The target is an HPr family phosphocarrier protein from Lachnospiraceae.

Target sequence: MKTKTIVFQEANDLYEFNRQAERCKTDVRVKTQSGTFDFDAKTLLGLFFALNLPSIDVYYEESETEFDEYLSSLEENPDTENA

Starting antibody Fv, numbered sequentially along each chain: VH: EVQLVESGGGLVQPGGSLRLSCAASGYTFTGYFMHWVRQAPGKGLEWIGGIDPKYGETIFSPKFKGRFTISADTSKNTAYLQMNSLRAEDTAVYYCARADLLRTAGYWGQGTLVTVSS VL: DIQMTQSPSSLSASVGDRVTITCRASSSVRNNNLHWYQQKPGKAPKLLIYSASNLQSGVPSRFSGSRSGTDFTLTISSLQPEDFATYYCQQLGLDEPSITFGQGTKVEIK

Co-folded model of the target and the binder:
Amino acid sequence: MKTKTIVFQEANDLYEFNRQAERCKTDVRVKTQSGTFDFDAKTLLGLFFALNLPSIDVYYEESETEFDEYLSSLEENPDTENA
Amino acid sequence: EVQLVESGGGLVQPGGSLRLSCAASGYTFTGYFMHWVRQAPGKGLEWIGGIDPKYGETIFSPKFKGRFTISADTSKNTAYLQMNSLRAEDTAVYYCARADLLRTAGYWGQGTLVTVSS
Amino acid sequence: DIQMTQSPSSLSASVGDRVTITCRASSSVRNNNLHWYQQKPGKAPKLLIYSASNLQSGVPSRFSGSRSGTDFTLTISSLQPEDFATYYCQQLGLDEPSITFGQGTKVEIK
Repeated sequence: MKTKTIVFQEANDLYEFNRQAERCKTDVRVKTQSGTFDFDAKTLLGLFFALNLPSIDVYYEESETEFDEYLSSLEENPDTENA
Repeated sequence: EVQLVESGGGLVQPGGSLRLSCAASGYTFTGYFMHWVRQAPGKGLEWIGGIDPKYGETIFSPKFKGRFTISADTSKNTAYLQMNSLRAEDTAVYYCARADLLRTAGYWGQGTLVTVSS
Repeated sequence: DIQMTQSPSSLSASVGDRVTITCRASSSVRNNNLHWYQQKPGKAPKLLIYSASNLQSGVPSRFSGSRSGTDFTLTISSLQPEDFATYYCQQLGLDEPSITFGQGTKVEIK
């Protein structure tokens, strides 16, 4: 089980994230450290509540190598914050 | 044309149960998610919870968790709100509203009145 | 969790007036995920503005939304007879998954 911390600025980023998560063969979870947010990344309802969060933790299996590569690309090119 | 039609409201005694329906039409039911929102007479809007009908996942306001459940039947394009252990303060108009990632509640039904009274 | 304070609670205005309603968030939010709804007596709410400033399809252009810091504003540039209604803002929770509406602003005929 692997974990990465991601920040999203807009809904379009979450639609792409959702699409990538849906390609996974195993479960992908979106959580906060407090545990008050814990959702299936394959569902739009869960991701909708993640829009307002400062960051989210993504939990996925190491076998999901394409998804891991996708998430690594987000860490290298984070969006500029809108002031 | 997107339409949401709530039904199942009525008069019920305290401690009773009631199931509300939200019949959806004019769009792909599993492509969006849905919220239940209520409004007590003369009061503001209060979110109850939501459902993703594609996967059946639900999320509730902490206030309503345990007494109310939300479900959907994709073969009927219908979402449901099951209300148990009803109290007088549950008297309200109950709305369903369709949501996407951009819009919390882009389309609303007309509402159905639930009256909890002895 | 995040609270939305709407002001004023009510106002009286004449047709043609410029009307401004403010919704203040109790803490800074990263995104413009604040929405405005109109509700007339006996009717369901109707989405006016989504994501702070985007006009929903079919809503007249006299309605606009803006943000300055934690203050979100709904403006009606020239009030029309059909605009007498109650207006609500709405935001998402930060500490737990929730949807929070402001307490509403009733716009009445002067």

All structures and binding outcomes described here are computed rather than measured.

## Variant 1: heavy-chain L102->T

Heavy-chain L102, in CDR-H3, rests against target A11. Threonine leaves predicted affinity about the same, and the starting design remains the current lead. The smaller residue only grazes A11, suggesting that this contact contributes little.

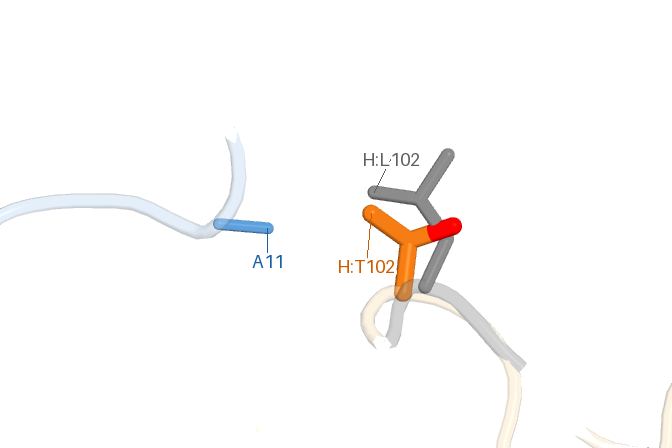
Heavy-chain L102->T beside target A11, with the old side chain gray, the new one orange and the target blue. The close-ups each come from a single predicted structure, whose polar contacts are dashed; only those that persist from model to model count as bonds in the text.

## Variant 2: heavy-chain H35->V

Valine replaces heavy-chain H35, a CDR-H1 residue in light contact with target L45, F48 and F49. The result is a large predicted loss. The complex cannot be modelled reliably, and histidine's sparse contacts do not explain why it matters so much.

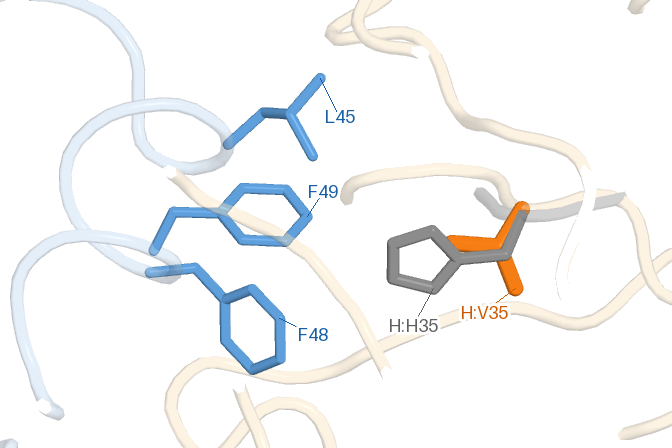
Heavy-chain H35->V, overlaid on the current lead's pose, with target L45, F48 and F49.

## Variant 3: light-chain L92->N

In CDR-L3, light-chain L92 lies against target F48 and N52, and its backbone hydrogen-bonds to N52. With asparagine, predicted affinity decreases sharply. No dependable pose emerges, but a polar amide is probably a poor substitute for leucine beside an aromatic ring.

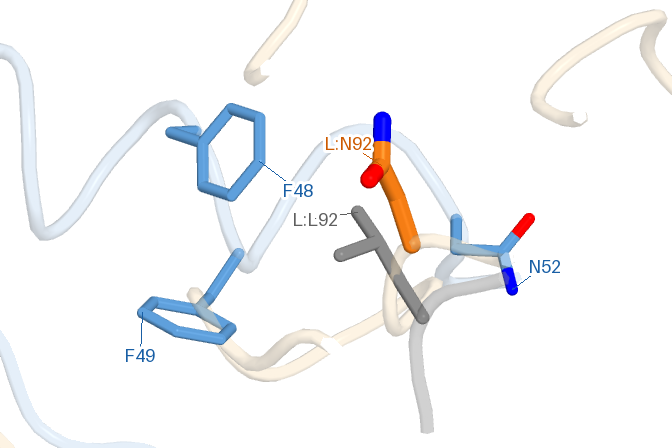
Light-chain L92->N, overlaid on the current lead's pose, with target F48, F49 and N52.

## Variant 4: light-chain N33->Y

This edit puts tyrosine at light-chain N33, which brushes target L51 and N52 from CDR-L1. The variant is predicted to bind far worse. Its placement is uncertain, though the ring may be too bulky for this site.

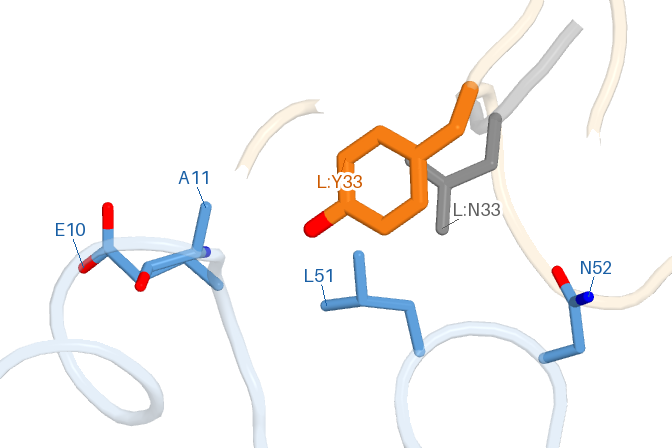
Light-chain N33->Y with target E10, A11, L51 and N52.

## Variant 5: heavy-chain F33->L

Heavy-chain F33, in CDR-H1, meets the hydrophobic helical residues L44, L45 and F48 of the target. Leucine brings a predicted gain, and this variant becomes the current lead.

Leucine keeps the same partners. Nearby, heavy-chain H35 now presses against target F49 and heavy-chain E57 against target L45, while heavy-chain D52 and L101 lose their packing with target L45 and L44, respectively. A smaller, still nonpolar side chain may let the antibody settle more comfortably around the helix.

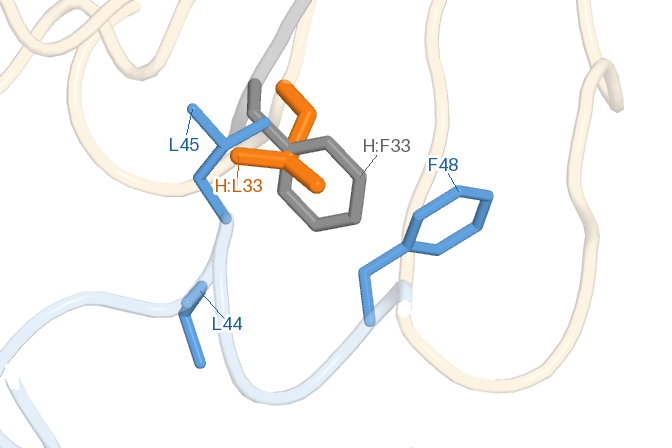
Heavy-chain F33->L with target L44, L45 and F48.

## Variant 6: heavy-chain D52->W

Tryptophan replaces heavy-chain D52, which hydrogen-bonds from CDR-H2 to the backbone of target L44. The predicted effect is strongly negative. Without a trustworthy pose the cause is uncertain, but an indole probably cannot fit so close to the target's main chain.

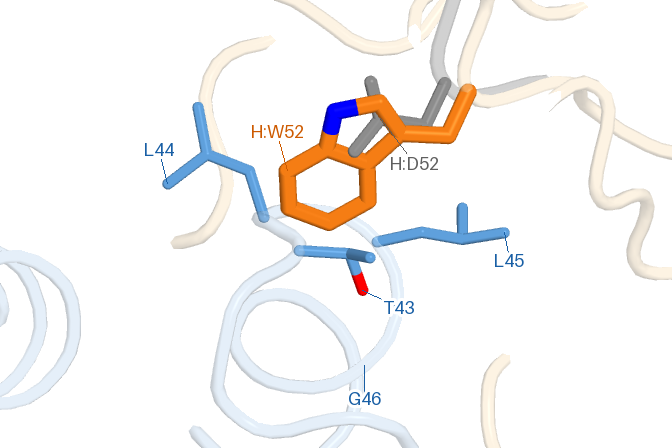
Heavy-chain D52->W, overlaid on the current lead's pose, with target T43, L44, L45 and G46.

## Variant 7: heavy-chain H35->W

In the current lead, heavy-chain H35 contacts target F48 and F49. Predicted affinity decreases greatly with tryptophan. The new ring keeps F48 but loses F49, while light-chain L92 gains packing against target N52. Since valine also fares badly, the site seems to need histidine's particular size or polarity.

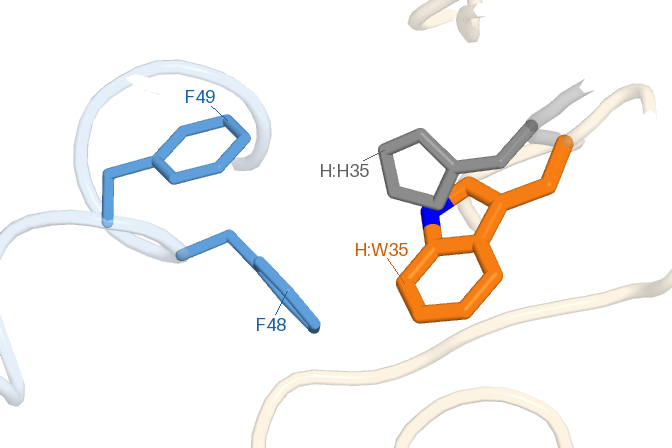
Heavy-chain H35->W with target F48 and F49.

## Variant 8: heavy-chain D52->G

Glycine removes the side chain of heavy-chain D52, the hydrogen-bond partner of the target L44 backbone. Predicted affinity increases, and the edit joins heavy-chain F33->L in the current lead.

Glycine only skims target L45. Light-chain L92 gains packing against target N52, and heavy-chain E57 loses its hydrogen bond to target T43. Burying a charged aspartate beside hydrophobic residues may cost more than these hydrogen bonds return. Relief of crowding is also plausible, and would fit the tryptophan result.

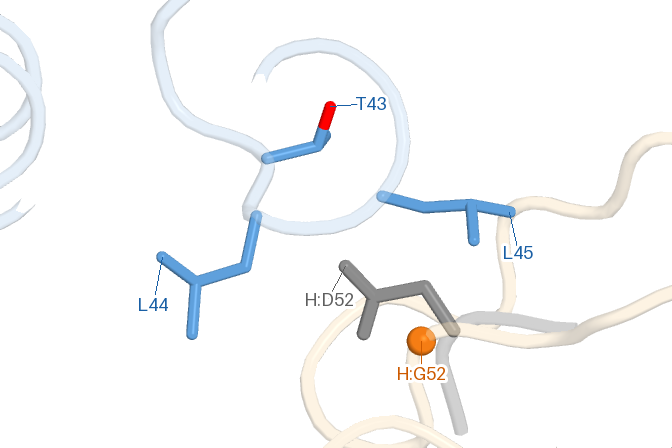
Heavy-chain D52->G with target T43, L44 and L45.

## Variant 9: heavy-chain L33->F

Heavy-chain L33, lying against target L44, L45 and F48, reverts to phenylalanine, now alongside heavy-chain G52. A large predicted loss follows, with no reliable model of the complex. The preference for leucine therefore appears to hold with either aspartate or glycine at heavy-chain position 52.

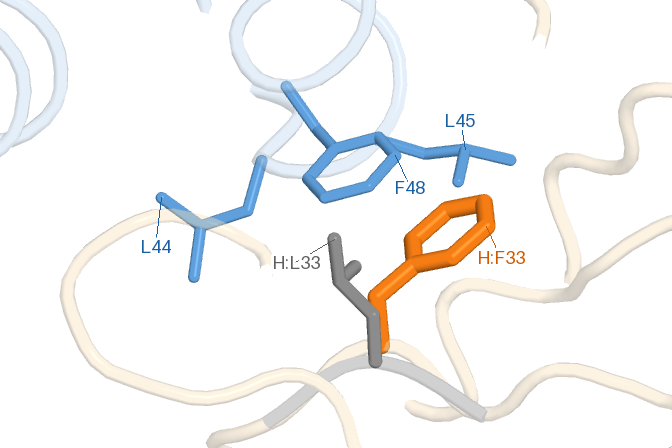
Heavy-chain L33->F, overlaid on the current lead's pose, with target L44, L45 and F48.

## Variant 10: heavy-chain G50->F

Heavy-chain G50, in CDR-H2, scarcely reaches target L45. With phenylalanine here, the antibody is predicted to bind much worse. The ring contacts target L45, F48 and F49, but heavy-chain H35 loses both phenylalanines and heavy-chain framework residue W47 loses F49. The added bulk seems to displace existing packing.

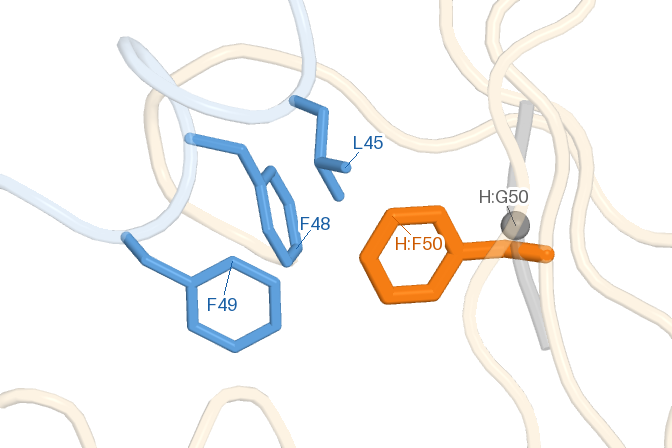
Heavy-chain G50->F with target L45, F48 and F49.

## Variant 11: heavy-chain I59->Y

Tyrosine replaces heavy-chain I59, which touches target F39, L45 and F49 from CDR-H2. The predicted effect is roughly neutral, so the current lead stands. Tyrosine retains only F49; aromatic packing there may offset the lost contacts.

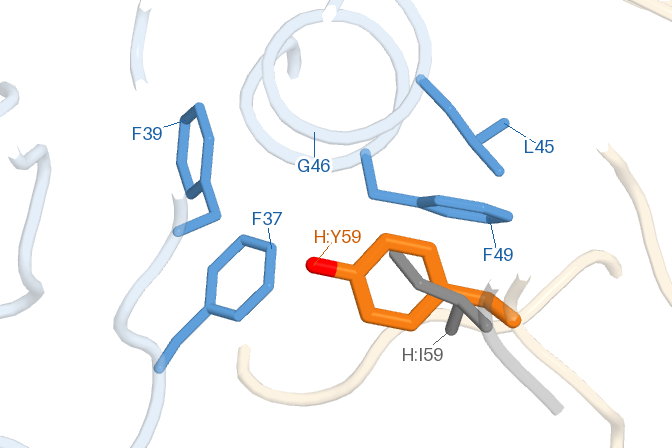
Heavy-chain I59->Y with target F37, F39, L45, G46 and F49.

## Variant 12: heavy-chain L101->F

Heavy-chain L101, in CDR-H3, nestles among target L14, Y15, L44, L47, F48 and L51, and its backbone hydrogen-bonds to Y15. The phenylalanine variant is predicted to bind about equally well and is not carried forward. All these contacts persist, suggesting that the pocket accepts either hydrophobic shape.

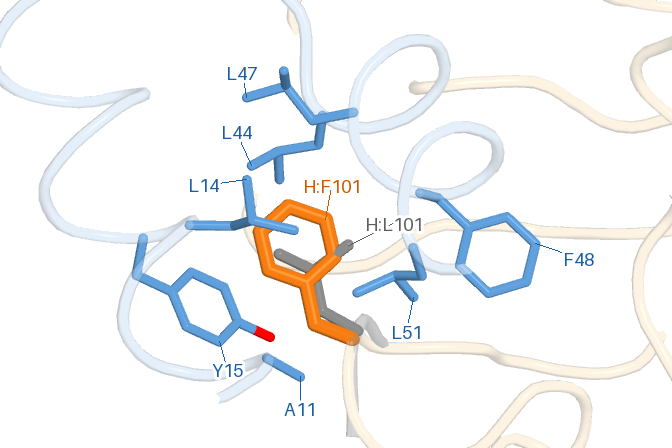
Heavy-chain L101->F with target A11, L14, Y15, L44, L47, F48 and L51.

## Variant 13: heavy-chain L33->K

Lysine takes the place of heavy-chain L33 opposite target L44, L45 and F48. Predicted affinity decreases steeply. The binding geometry is unresolved, but burying a positive charge in this nonpolar patch is a likely cause.

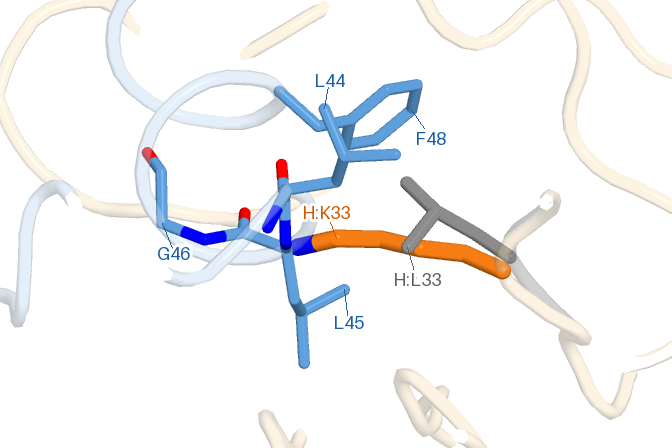
Heavy-chain L33->K, overlaid on the current lead's pose, with target L44, L45, G46 and F48.

## Variant 14: light-chain P97->T

Light-chain P97, in CDR-L3, sits against target strand residues F37 and F39 and helical F49. Threonine has a strongly negative predicted effect and yields no convincing pose. Proline probably both shapes the loop and offers a nonpolar face to these aromatic rings.

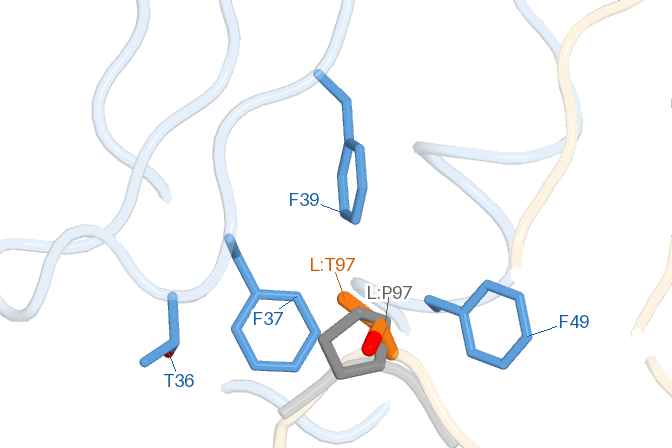
Light-chain P97->T, overlaid on the current lead's pose, with target T36, F37, F39 and F49.

## Variant 15: heavy-chain E57->V

From CDR-H2, heavy-chain E57 contacts target T43 and L45 and hydrogen-bonds to the L45 backbone. Changing it to valine produces a large predicted loss. New contacts cannot be assigned with confidence, but valine's short side chain cannot form that bond, which may explain the result.

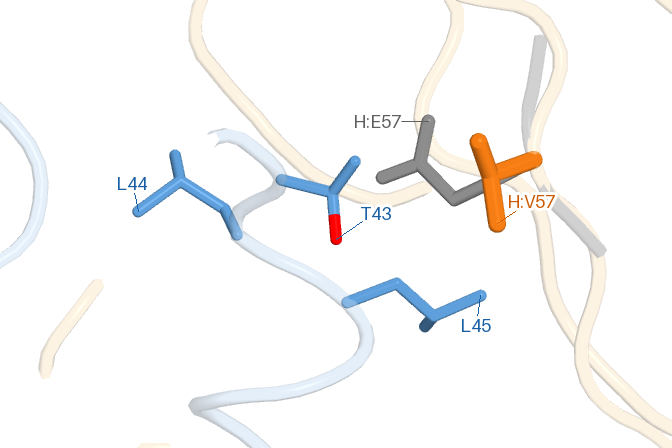
Heavy-chain E57->V, overlaid on the current lead's pose, with target T43, L44 and L45.

## What the predictions favor

The best design combines heavy-chain F33->L + D52->G and is predicted to bind far better than the starting antibody.

Final sequence: VH: EVQLVESGGGLVQPGGSLRLSCAASGYTFTGYLMHWVRQAPGKGLEWIGGIGPKYGETIFSPKFKGRFTISADTSKNTAYLQMNSLRAEDTAVYYCARADLLRTAGYWGQGTLVTVSS VL: DIQMTQSPSSLSASVGDRVTITCRASSSVRNNNLHWYQQKPGKAPKLLIYSASNLQSGVPSRFSGSRSGTDFTLTISSLQPEDFATYYCQQLGLDEPSITFGQGTKVEIK

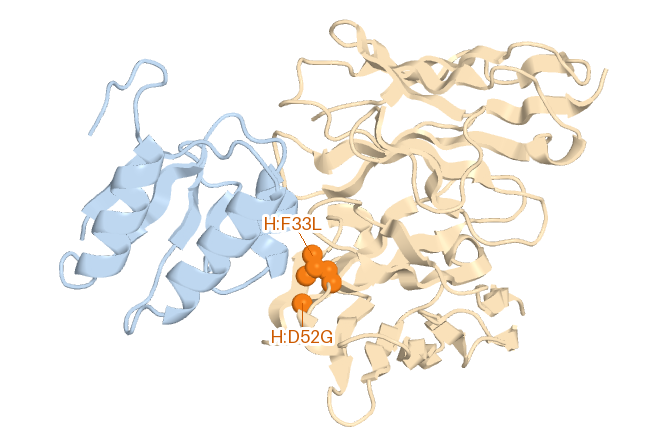
The final complex, with the target pale blue, the antibody pale orange and heavy-chain F33->L + D52->G as orange spheres.

The predictions favor closely fitted, largely nonpolar packing around target L44, L45, F48 and F49, supplied by heavy-chain L33, H35 and W47 and light-chain L92 and P97. Leucine or phenylalanine serves at heavy-chain position 101, while heavy-chain positions 59 and 102 tolerate tyrosine and threonine, respectively. Among polar contacts, glutamate at heavy-chain position 57 appears worth keeping for its bond to the target backbone. Heavy-chain K54 and Y55 engage target E22 in the model, although they, like heavy-chain W47, are untested.

Glycine is the preferred residue of those tried at heavy-chain positions 50 and 52. The predictions disfavor large aromatic rings at heavy-chain positions 33, 35, 50 and 52 and light-chain position 33, valine at heavy-chain positions 35 and 57, and charged or polar replacements for heavy-chain L33 and light-chain L92 and P97.